# Side-chain swaps in a nanobody against a stress responsive A/B barrel domain protein

The target is a stress responsive A/B barrel domain protein from Eubacteriales.

Target sequence: MVKHIVCYKFKDNSRENLDRATAALLSMRFNVPQVLSVEAGADFVGSARSYDLALAVTLKSREDLEEYQKNEFHCKEVKPVMHELTEKSVSVDFEFDQA

Starting nanobody, numbered sequentially along the chain: QVQLQESGGGLVQAGGSLRLSCAASGSTEYIIQMGWYRQAPGKEREQVAGIFNDRYTKYADSVKGRFTISRDNDTVYLQMNSLKPEDTAVYYCAAYRFIPGRPYRLYEYWGQGTQVTVSS

Folding the sequences together gives this model.
């Protein structure tokens, strides 16, 4: 299985903006076939190294990650919201076995 | 708590039409998506149609051009035209509720299902 993790830094991390982004990210569970699970949430620590919002997506394979990246809903309904609201992001993609 | 109540299923001849309705009741604030799924005997449940924020609609390839999803407040509809025997299944309404806060909460709700049978 594959885990796709993204941490986002927001231009304006108001609750309204964080809620809007979180709703868009979580909706991928129901709109992107390759997504086995999706988790998203706002940071509550706020340390010097903290970002504002994290995303974790579980997919079946590296091939499904590629299809996820090209998915129409992801590209047309999710990425534009994240690009509007965020100034930068970092990501990690890793393989794991299901426990 | 959300309850989903489906109606409009039944028996119809091939080429006919049905309109399914699903009313959400209870704590319906923050329903961000509603949709229809179906399950035929011996098959996995599949998404038939979905509507997100009243603007993005999605359809299974097998029903494109024949089925239309719409939403009016907390009621979702599925207009099914040009029905085929292959459309025979139990049709389920689903709703996805996103509650902002810390922590965020995402709830998934399902109806009991309504039988659609298309005879040749």
């Amino acid at each position: 299985m594959v885990k796709h993790i993204v941490c986002y830094k927001f231009k304006d991390n108001s609750r309204e903006n964080l809620d809007r982004a979180t709703a868009a990210l979580l909706s991928m569970r129901f709109n992107v076939p390759q997504v086995l699970s999706v988790e998203a949430g706002a940071d509550f620590v706020g340390s010097a190294r903290s970002y504002d919002l994290a995303l974790a997506v579980t997919l079946k394979s590296r091939e499904d990650l590629e299809e996820y990246q090209k998915n129409e809903f992801h590209c047309k309904e999710v990425k534009p919201v994240m690009h509007e609201l965020t100034e930068k992001s970092v990501s990690v993609d890793f393989e794991f076995d299901q426990a | 708590q959300v309850q989903l109540q489906e109606s409009g299923g039944g028996l119809v001849q091939a080429g006919g039409s049905l309109r399914l309705s699903c009313a959400a009741s209870g704590s319906t604030e923050y329903i961000i998506q509603m949709g229809w799924y179906r399950q035929a005997p011996g098959k996995e449940r599949e998404q038939v149609a979905g509507i997100f924020n009243d603007r993005y609609t999605k359809y299974a390839d097998s029903v494109k051009g024949r089925f239309t999803i719409s939403r009016d407040n907390d009621t979702v509809y599925l207009q099914m035209n040009s029905l085929k025997p292959e459309d025979t299944a139990v049709y389920y309404c689903a709703a996805y509720r996103f509650i902002p806060g810390r922590p965020y909460r995402l709830y998934e709700y399902w109806g009991q299902g309504t039988q659609v049978t298309v005879s040749s």

All structures and outcomes here come from computational prediction rather than measurement.

## CDR3 and CDR2 against the target helices

Binding-wise, the Tyr96→Trp/Arg102→Leu mutant is predicted to be unchanged. In CDR3, either ring at position 96 rests on target Phe30. Leu102 meets target Ala42 and removes a positive charge near target Arg15, but the pair brings no net benefit. The starting nanobody remains the template, the best design so far.

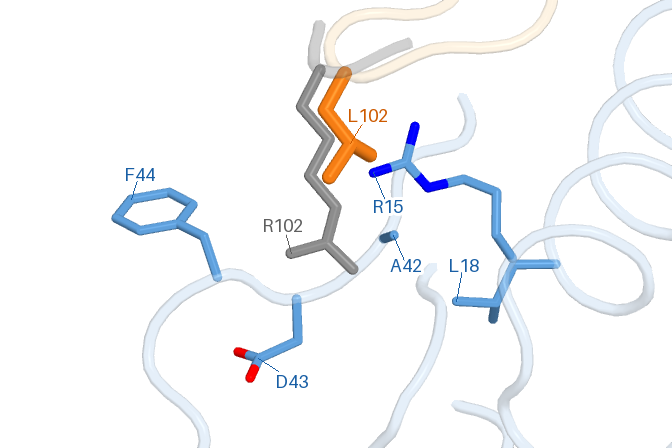
Arg102→Leu, with the old side chain gray, the new one orange, and target residues, including Arg15 and Ala42, blue. Here and below, any dashes link polar atoms that lie close in one sampled model; the text follows the consensus of the predictions, so the two can differ.

The CDR2 mutant Arg55→Pro/Tyr56→Leu is predicted to be a worse binder and is set aside. In the template, Arg55 forms a salt bridge with target Glu77, while Tyr56 lies against target Phe73 and Glu77. The mutant cannot be placed reliably; a smaller side chain or a constrained backbone may be responsible.

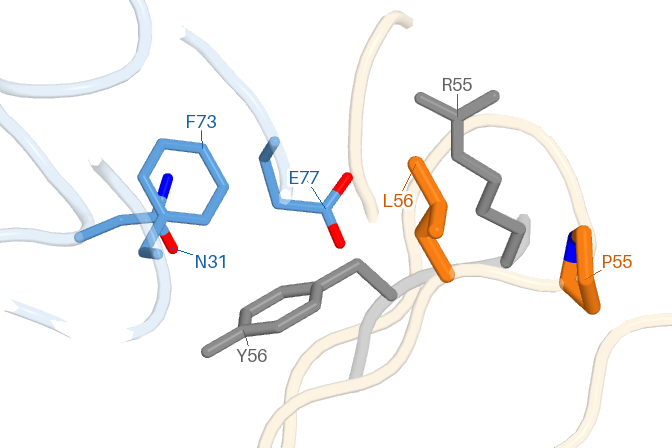
Arg55→Pro and Tyr56→Leu beside target Asn31, Phe73 and Glu77.

All told, the Lys58→Pro/Tyr96→Phe mutant is expected to bind no differently, and the template stands. Proline gives up the Lys58 hydrogen bond to the backbone of target Asn31. Phe96 still meets target Phe30, suggesting that the hydroxyl is dispensable. Binder Tyr104 exchanges its contacts with target Asp19 for a hydrogen bond to the target Ala40 backbone.

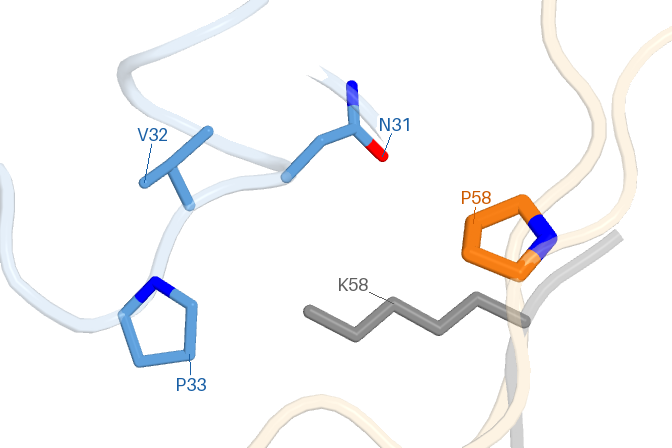
Lys58→Pro beside target Asn31, Val32 and Pro33.

Predicted binding improves for the Phe52→Tyr/Arg102→Ser mutant, which becomes the template. Tyr52 in CDR2 retains the packing against target Ser27 and Phe73. Ser102 has no stable partner but removes the like charge near target Arg15. Binder Phe98 gains contact with target Asp19, while binder Tyr104 again trades that residue for the target Ala40 backbone. Neither swap can be credited alone.

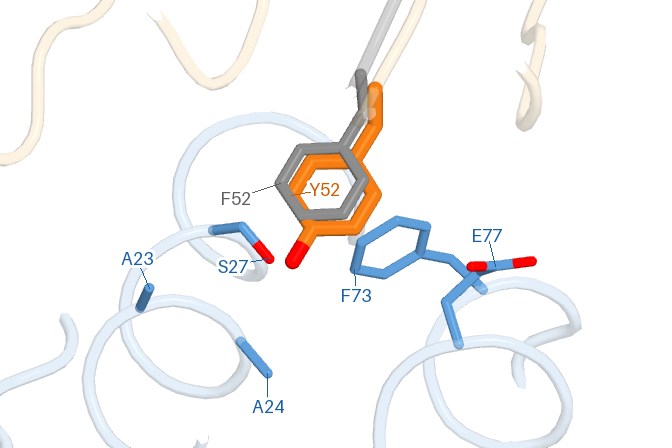
Phe52→Tyr among target Ala24, Ser27, Phe73 and Glu77.

Lys58→Asn is predicted to give a better binder and is carried forward. Lysine hydrogen-bonds to the backbone of target Asn31, whereas asparagine bonds to target Asn31 and the Phe30 backbone. The shorter amide may let this region seat more closely, since binder Gln33 and Tyr56 gain packing against target Phe30 and Asn31, respectively.

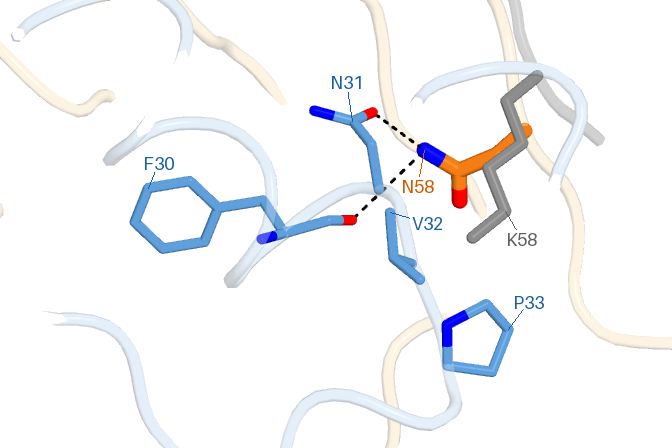
Lys58→Asn beside target Phe30, Asn31, Val32 and Pro33.

Overall, the Phe98→Tyr/Ser102→Tyr mutant is expected to bind far more weakly and is dropped. Template Phe98 nestles against target Asp19, Thr22, Ala23 and Leu26, while Ser102 only grazes target Arg15. No dependable pose emerges. The added hydroxyl may fit poorly against the helix, or a ring at 102 may crowd CDR3.

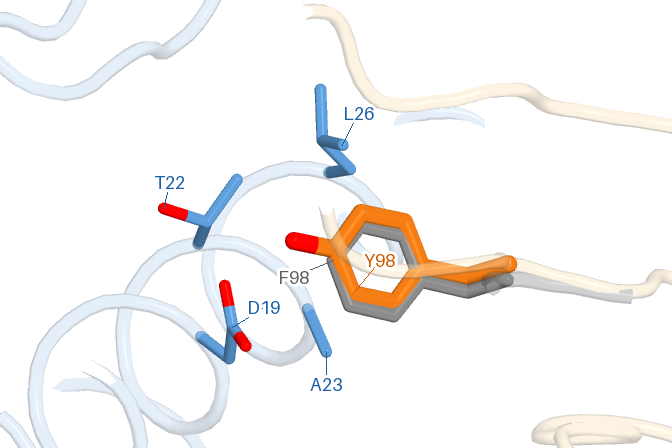
Phe98→Tyr against target Asp19, Thr22, Ala23 and Leu26.

Binding-wise, the Tyr56→Leu mutant is modelled as impaired, so tyrosine stays. Leucine still touches target Phe73 and Glu77, but loses target Asn31, Glu72 and the hydrogen bond to the Phe73 backbone. This site apparently rewards the reach and polar tip of tyrosine over hydrophobicity alone.

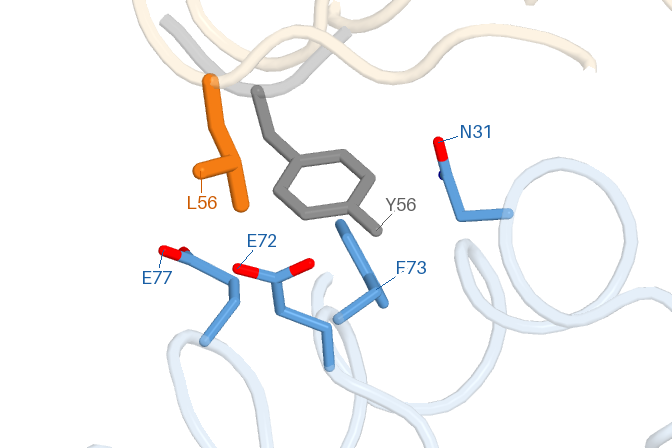
Tyr56→Leu among target Asn31, Glu72, Phe73 and Glu77.

The Tyr52→Thr/Gly101→Gln mutant is predicted to be a much worse binder and is not kept. Template Tyr52 rests on target Ser27 and Phe73, and Gly101 skims target Arg15 and Asp19. With no reliable mutant pose, loss of the ring and loss of glycine's backbone freedom are both plausible causes.

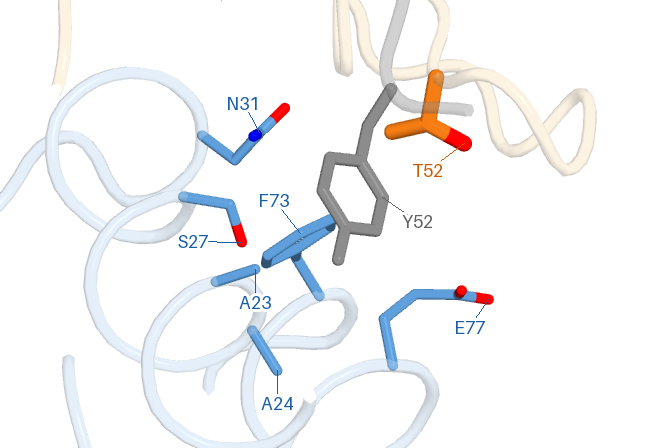
Tyr52→Thr near target Ser27, Phe73 and Glu77.

All told, the Arg55→Thr/Pro100→Thr mutant is expected to bind more strongly and becomes the template. Thr55 forfeits the salt bridge to target Glu77, and Thr100 lies against target Asp19 as proline does. The gain may be indirect: binder Ile32 now meets target Ala23, and binder Tyr104 leaves target Leu26, reaches target Gly41 and hydrogen-bonds to Asp19.

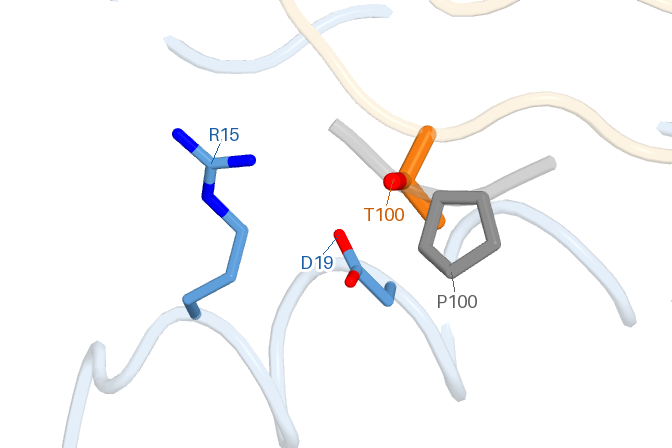
Pro100→Thr beside target Arg15 and Asp19.

Predicted binding is severely impaired in the Thr55→Gly mutant, which is discarded. Thr55 has no lasting target contact and the mutant has no trustworthy pose, so contacts do not explain the result. Glycine may make CDR2 too flexible.

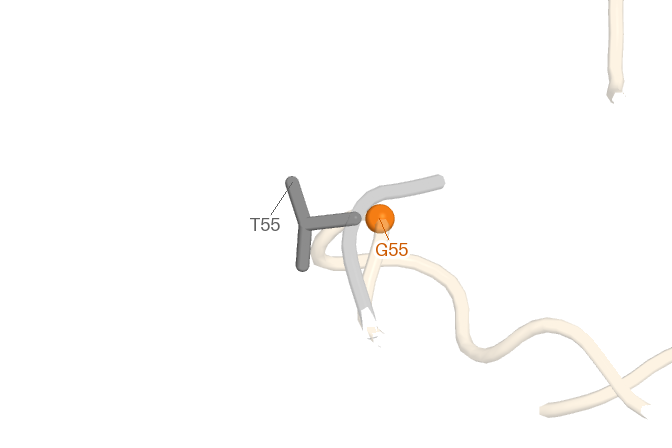
Thr55→Gly laid onto the earlier design's pose, with no target residue close enough to draw.

## The surfaces around target Phe30 and Phe73

Tyr96→Arg with Leu106→Asp is predicted to give a much worse binder, and neither swap is retained. Template Tyr96 and Leu106 both cover target Phe30, with Leu106 also reaching target Leu26. The mutant cannot be positioned with confidence, plausibly because charged groups are costly to bury against this nonpolar patch.

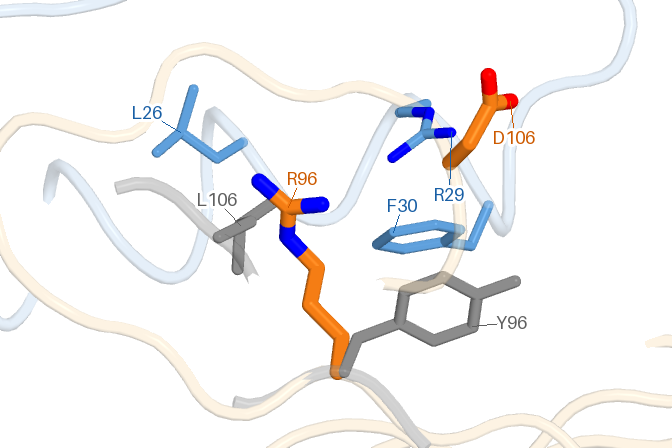
Tyr96→Arg and Leu106→Asp laid onto the earlier design's pose, beside target Leu26, Arg29 and Phe30.

On balance, the Tyr56→Trp/Leu106→Pro mutant is expected to bind far more weakly and is rejected. Trp56 reaches target Lys76 but loses target Asn31 and the hydrogen bonds to Glu72 and the Phe73 backbone. Pro106 only brushes target Leu26 and Phe30, and binder Tyr104 releases target Asp19 and Thr22. Either loop could account for the loss.

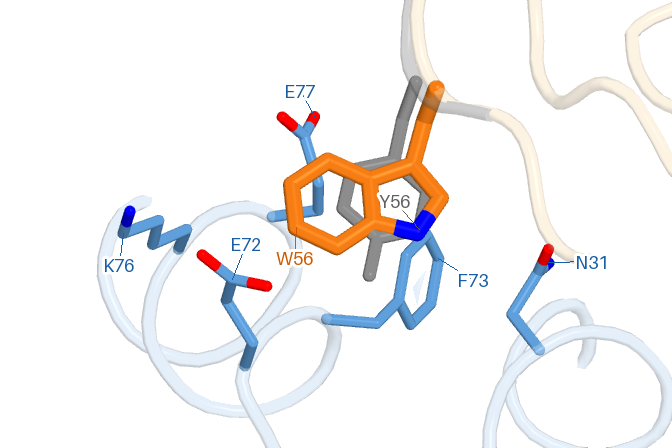
Tyr56→Trp among target Asn31, Glu72, Phe73, Lys76 and Glu77.

Binding-wise, the Tyr56→Glu mutant is computed to be greatly impaired, and the template stands. No reliable pose is found. The swap removes the ring lying on target Phe73 and would put a negative charge near target Glu72 and Glu77; repulsion may explain why it fares worse than leucine.

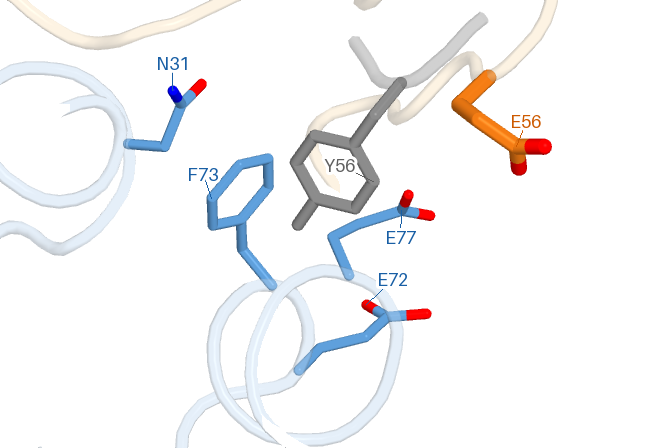
Tyr56→Glu near target Asn31, Glu72, Phe73 and Glu77.

The CDR1 mutant Ile32→Phe is predicted to be a worse binder, so isoleucine stays. The ring extends contact from target Ala23 to Ser27 and Phe30, but binder Phe98 loses target Thr22 and binder Leu106 loses target Leu26. Extra bulk here seems to displace neighbouring CDR3 side chains.

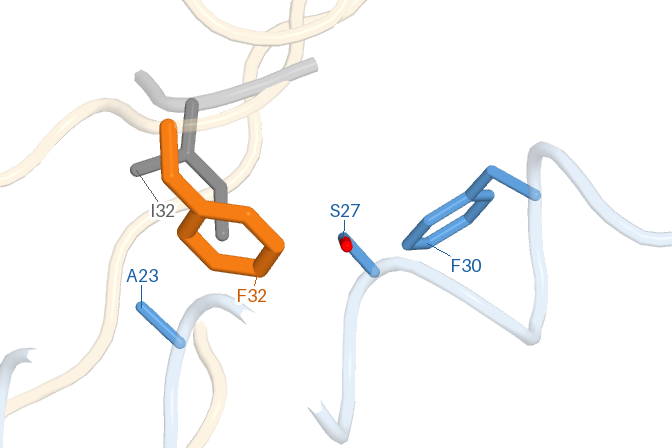
Ile32→Phe against target Ala23, Ser27 and Phe30.

All told, the Tyr52→Phe/Tyr96→Leu mutant is expected to bind far more weakly and is dropped. Its placement is uncertain. In the template, Tyr52 meets target Ser27 and Phe73, and Tyr96 meets target Phe30. Phe52 makes those same contacts in the starting nanobody, which casts suspicion on the lost ring at 96, although neither swap is isolated.

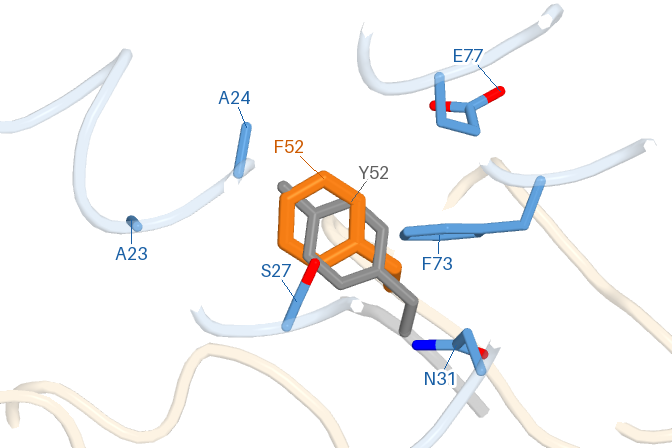
Tyr52→Phe near target Ala24, Ser27 and Phe73.

Modelled binding is sharply impaired in the Tyr52→Pro/Asn58→Pro mutant, which is not kept. Pro52 loses steady contact with the target, and Pro58 cannot donate the hydrogen bonds to target Phe30 and Asn31. A new bond from binder Tyr37 to the target Phe30 backbone does not compensate, and the prolines may also distort CDR2.

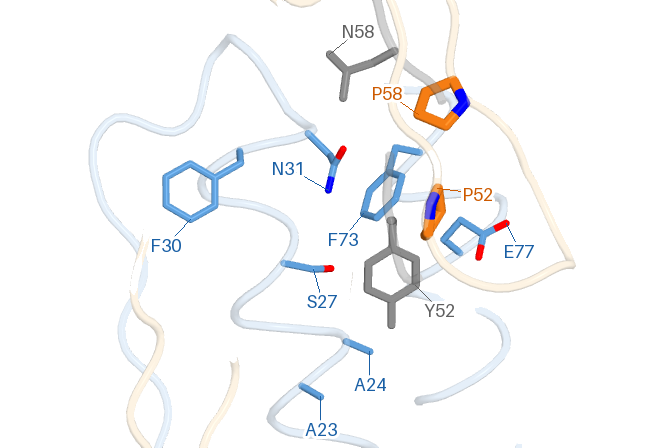
Tyr52→Pro and Asn58→Pro near target Ser27, Phe30, Asn31 and Phe73.

## The CDR3 tip and neighbouring CDR2

The Phe98→Leu/Thr100→His mutant is predicted to be a better binder and becomes the template. Leu98 keeps target Asp19 and Ala23 but releases Thr22 and Leu26, while His100 leans on target Arg15 and hydrogen-bonds to Asp19. Binder Ser102 bonds to the target Ala42 backbone, and binder Tyr52 and Tyr104 reach target Ala24 and Leu18, respectively, although binder Asn58 loses its bond to target Phe30. Together, the swaps may seat the loop tip better.

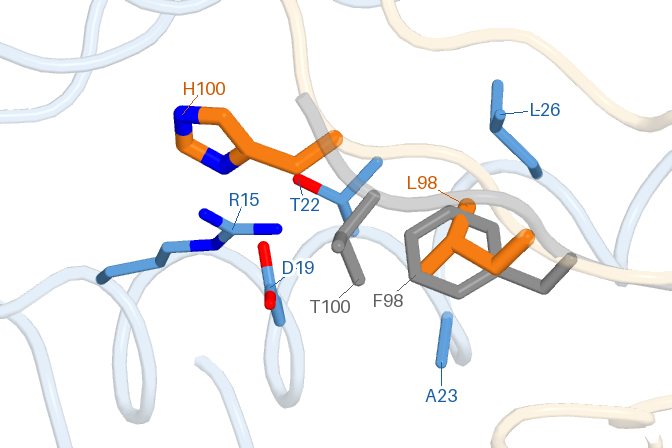
Phe98→Leu and Thr100→His along target Arg15, Asp19, Thr22, Ala23 and Leu26.

Overall, the Ser102→Asp/Pro103→Tyr mutant is expected to bind more weakly and is set aside. Neither new residue holds a steady contact, and the Ser102 bond to target Ala42 disappears. The binder His100 backbone gains a bond to target Arg15, but binder Tyr104 loses its backbone pairing with target Ala40 and its packing on Ala40 and Gly41. The loop appears to peel away from this strand.

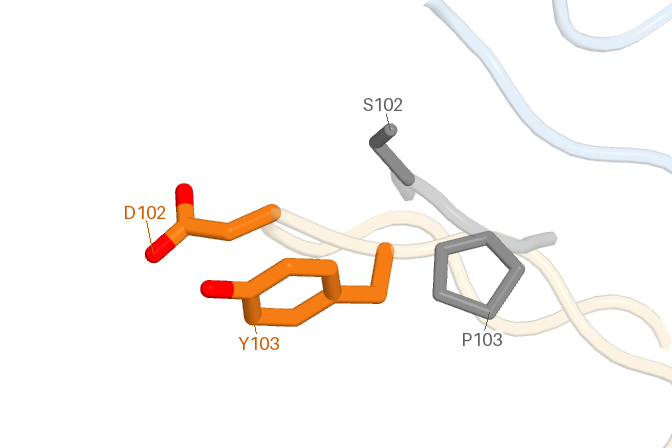
Ser102→Asp and Pro103→Tyr, with the old binder laid onto the new pose and no target residue close enough to draw.

Binding-wise, the Tyr52→His mutant is predicted to be impaired, so tyrosine is retained. Histidine keeps target Ser27 and Phe73 and adds a hydrogen bond to Ser27, but no longer reaches target Ala24 or Glu77. Binder Ser102 also loses its bond to target Ala42. The larger ring's coverage seems to outweigh the added hydrogen bond.

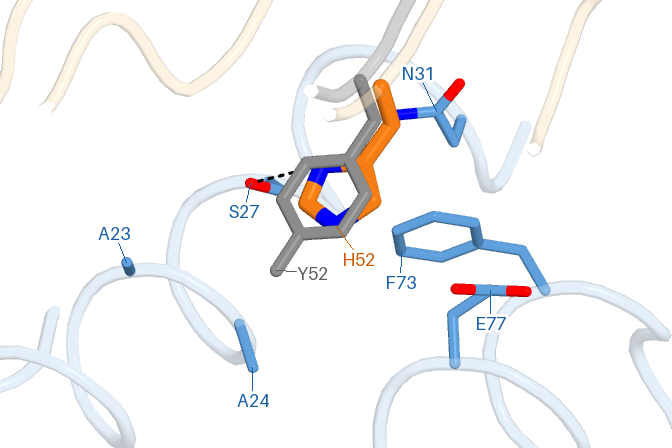
Tyr52→His among target Ala24, Ser27, Phe73 and Glu77.

## The whole interface

The best design carries Phe52→Tyr, Arg55→Thr, Lys58→Asn, Phe98→Leu, Pro100→His (by way of threonine) and Arg102→Ser. Its interface is modelled with confidence, and its predicted binding is far better than that of the starting nanobody.

Final sequence: QVQLQESGGGLVQAGGSLRLSCAASGSTEYIIQMGWYRQAPGKEREQVAGIYNDTYTNYADSVKGRFTISRDNDTVYLQMNSLKPEDTAVYYCAAYRLIHGSPYRLYEYWGQGTQVTVSS

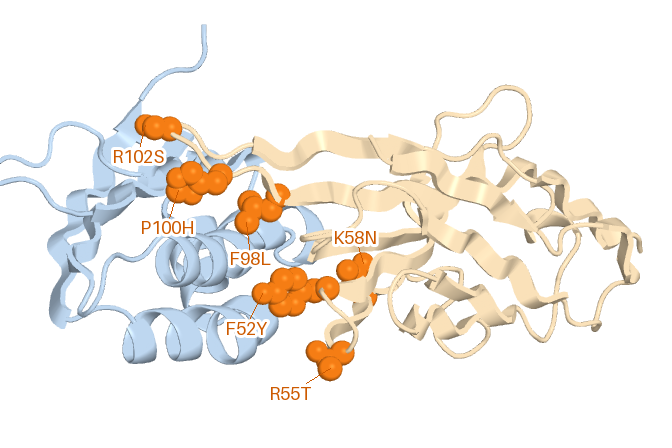
The final complex, with the target pale blue, the binder pale orange, and side chains that differ from the start as orange spheres.

In CDR2, the predictions favor tyrosines at 52 and 56 around target Phe73, and a short amide at 58 for target Asn31. In CDR3, they favor an aromatic ring at 96 and leucine at 106 over the target's Leu26–Phe30 patch. Binder Leu98 and His100 are favored as a pair near target Asp19, with a loop tip that holds binder Ser102 and Tyr104 against the target's Ala40–Ala42 strand.

The predictions disfavor a larger side chain at binder position 32, histidine at 52, glycine at 55, and leucine or especially glutamate at 56. Paired swaps also argue against charges facing target Phe30, proline at binder position 52 or 106, and tyrosine at 102 or 103.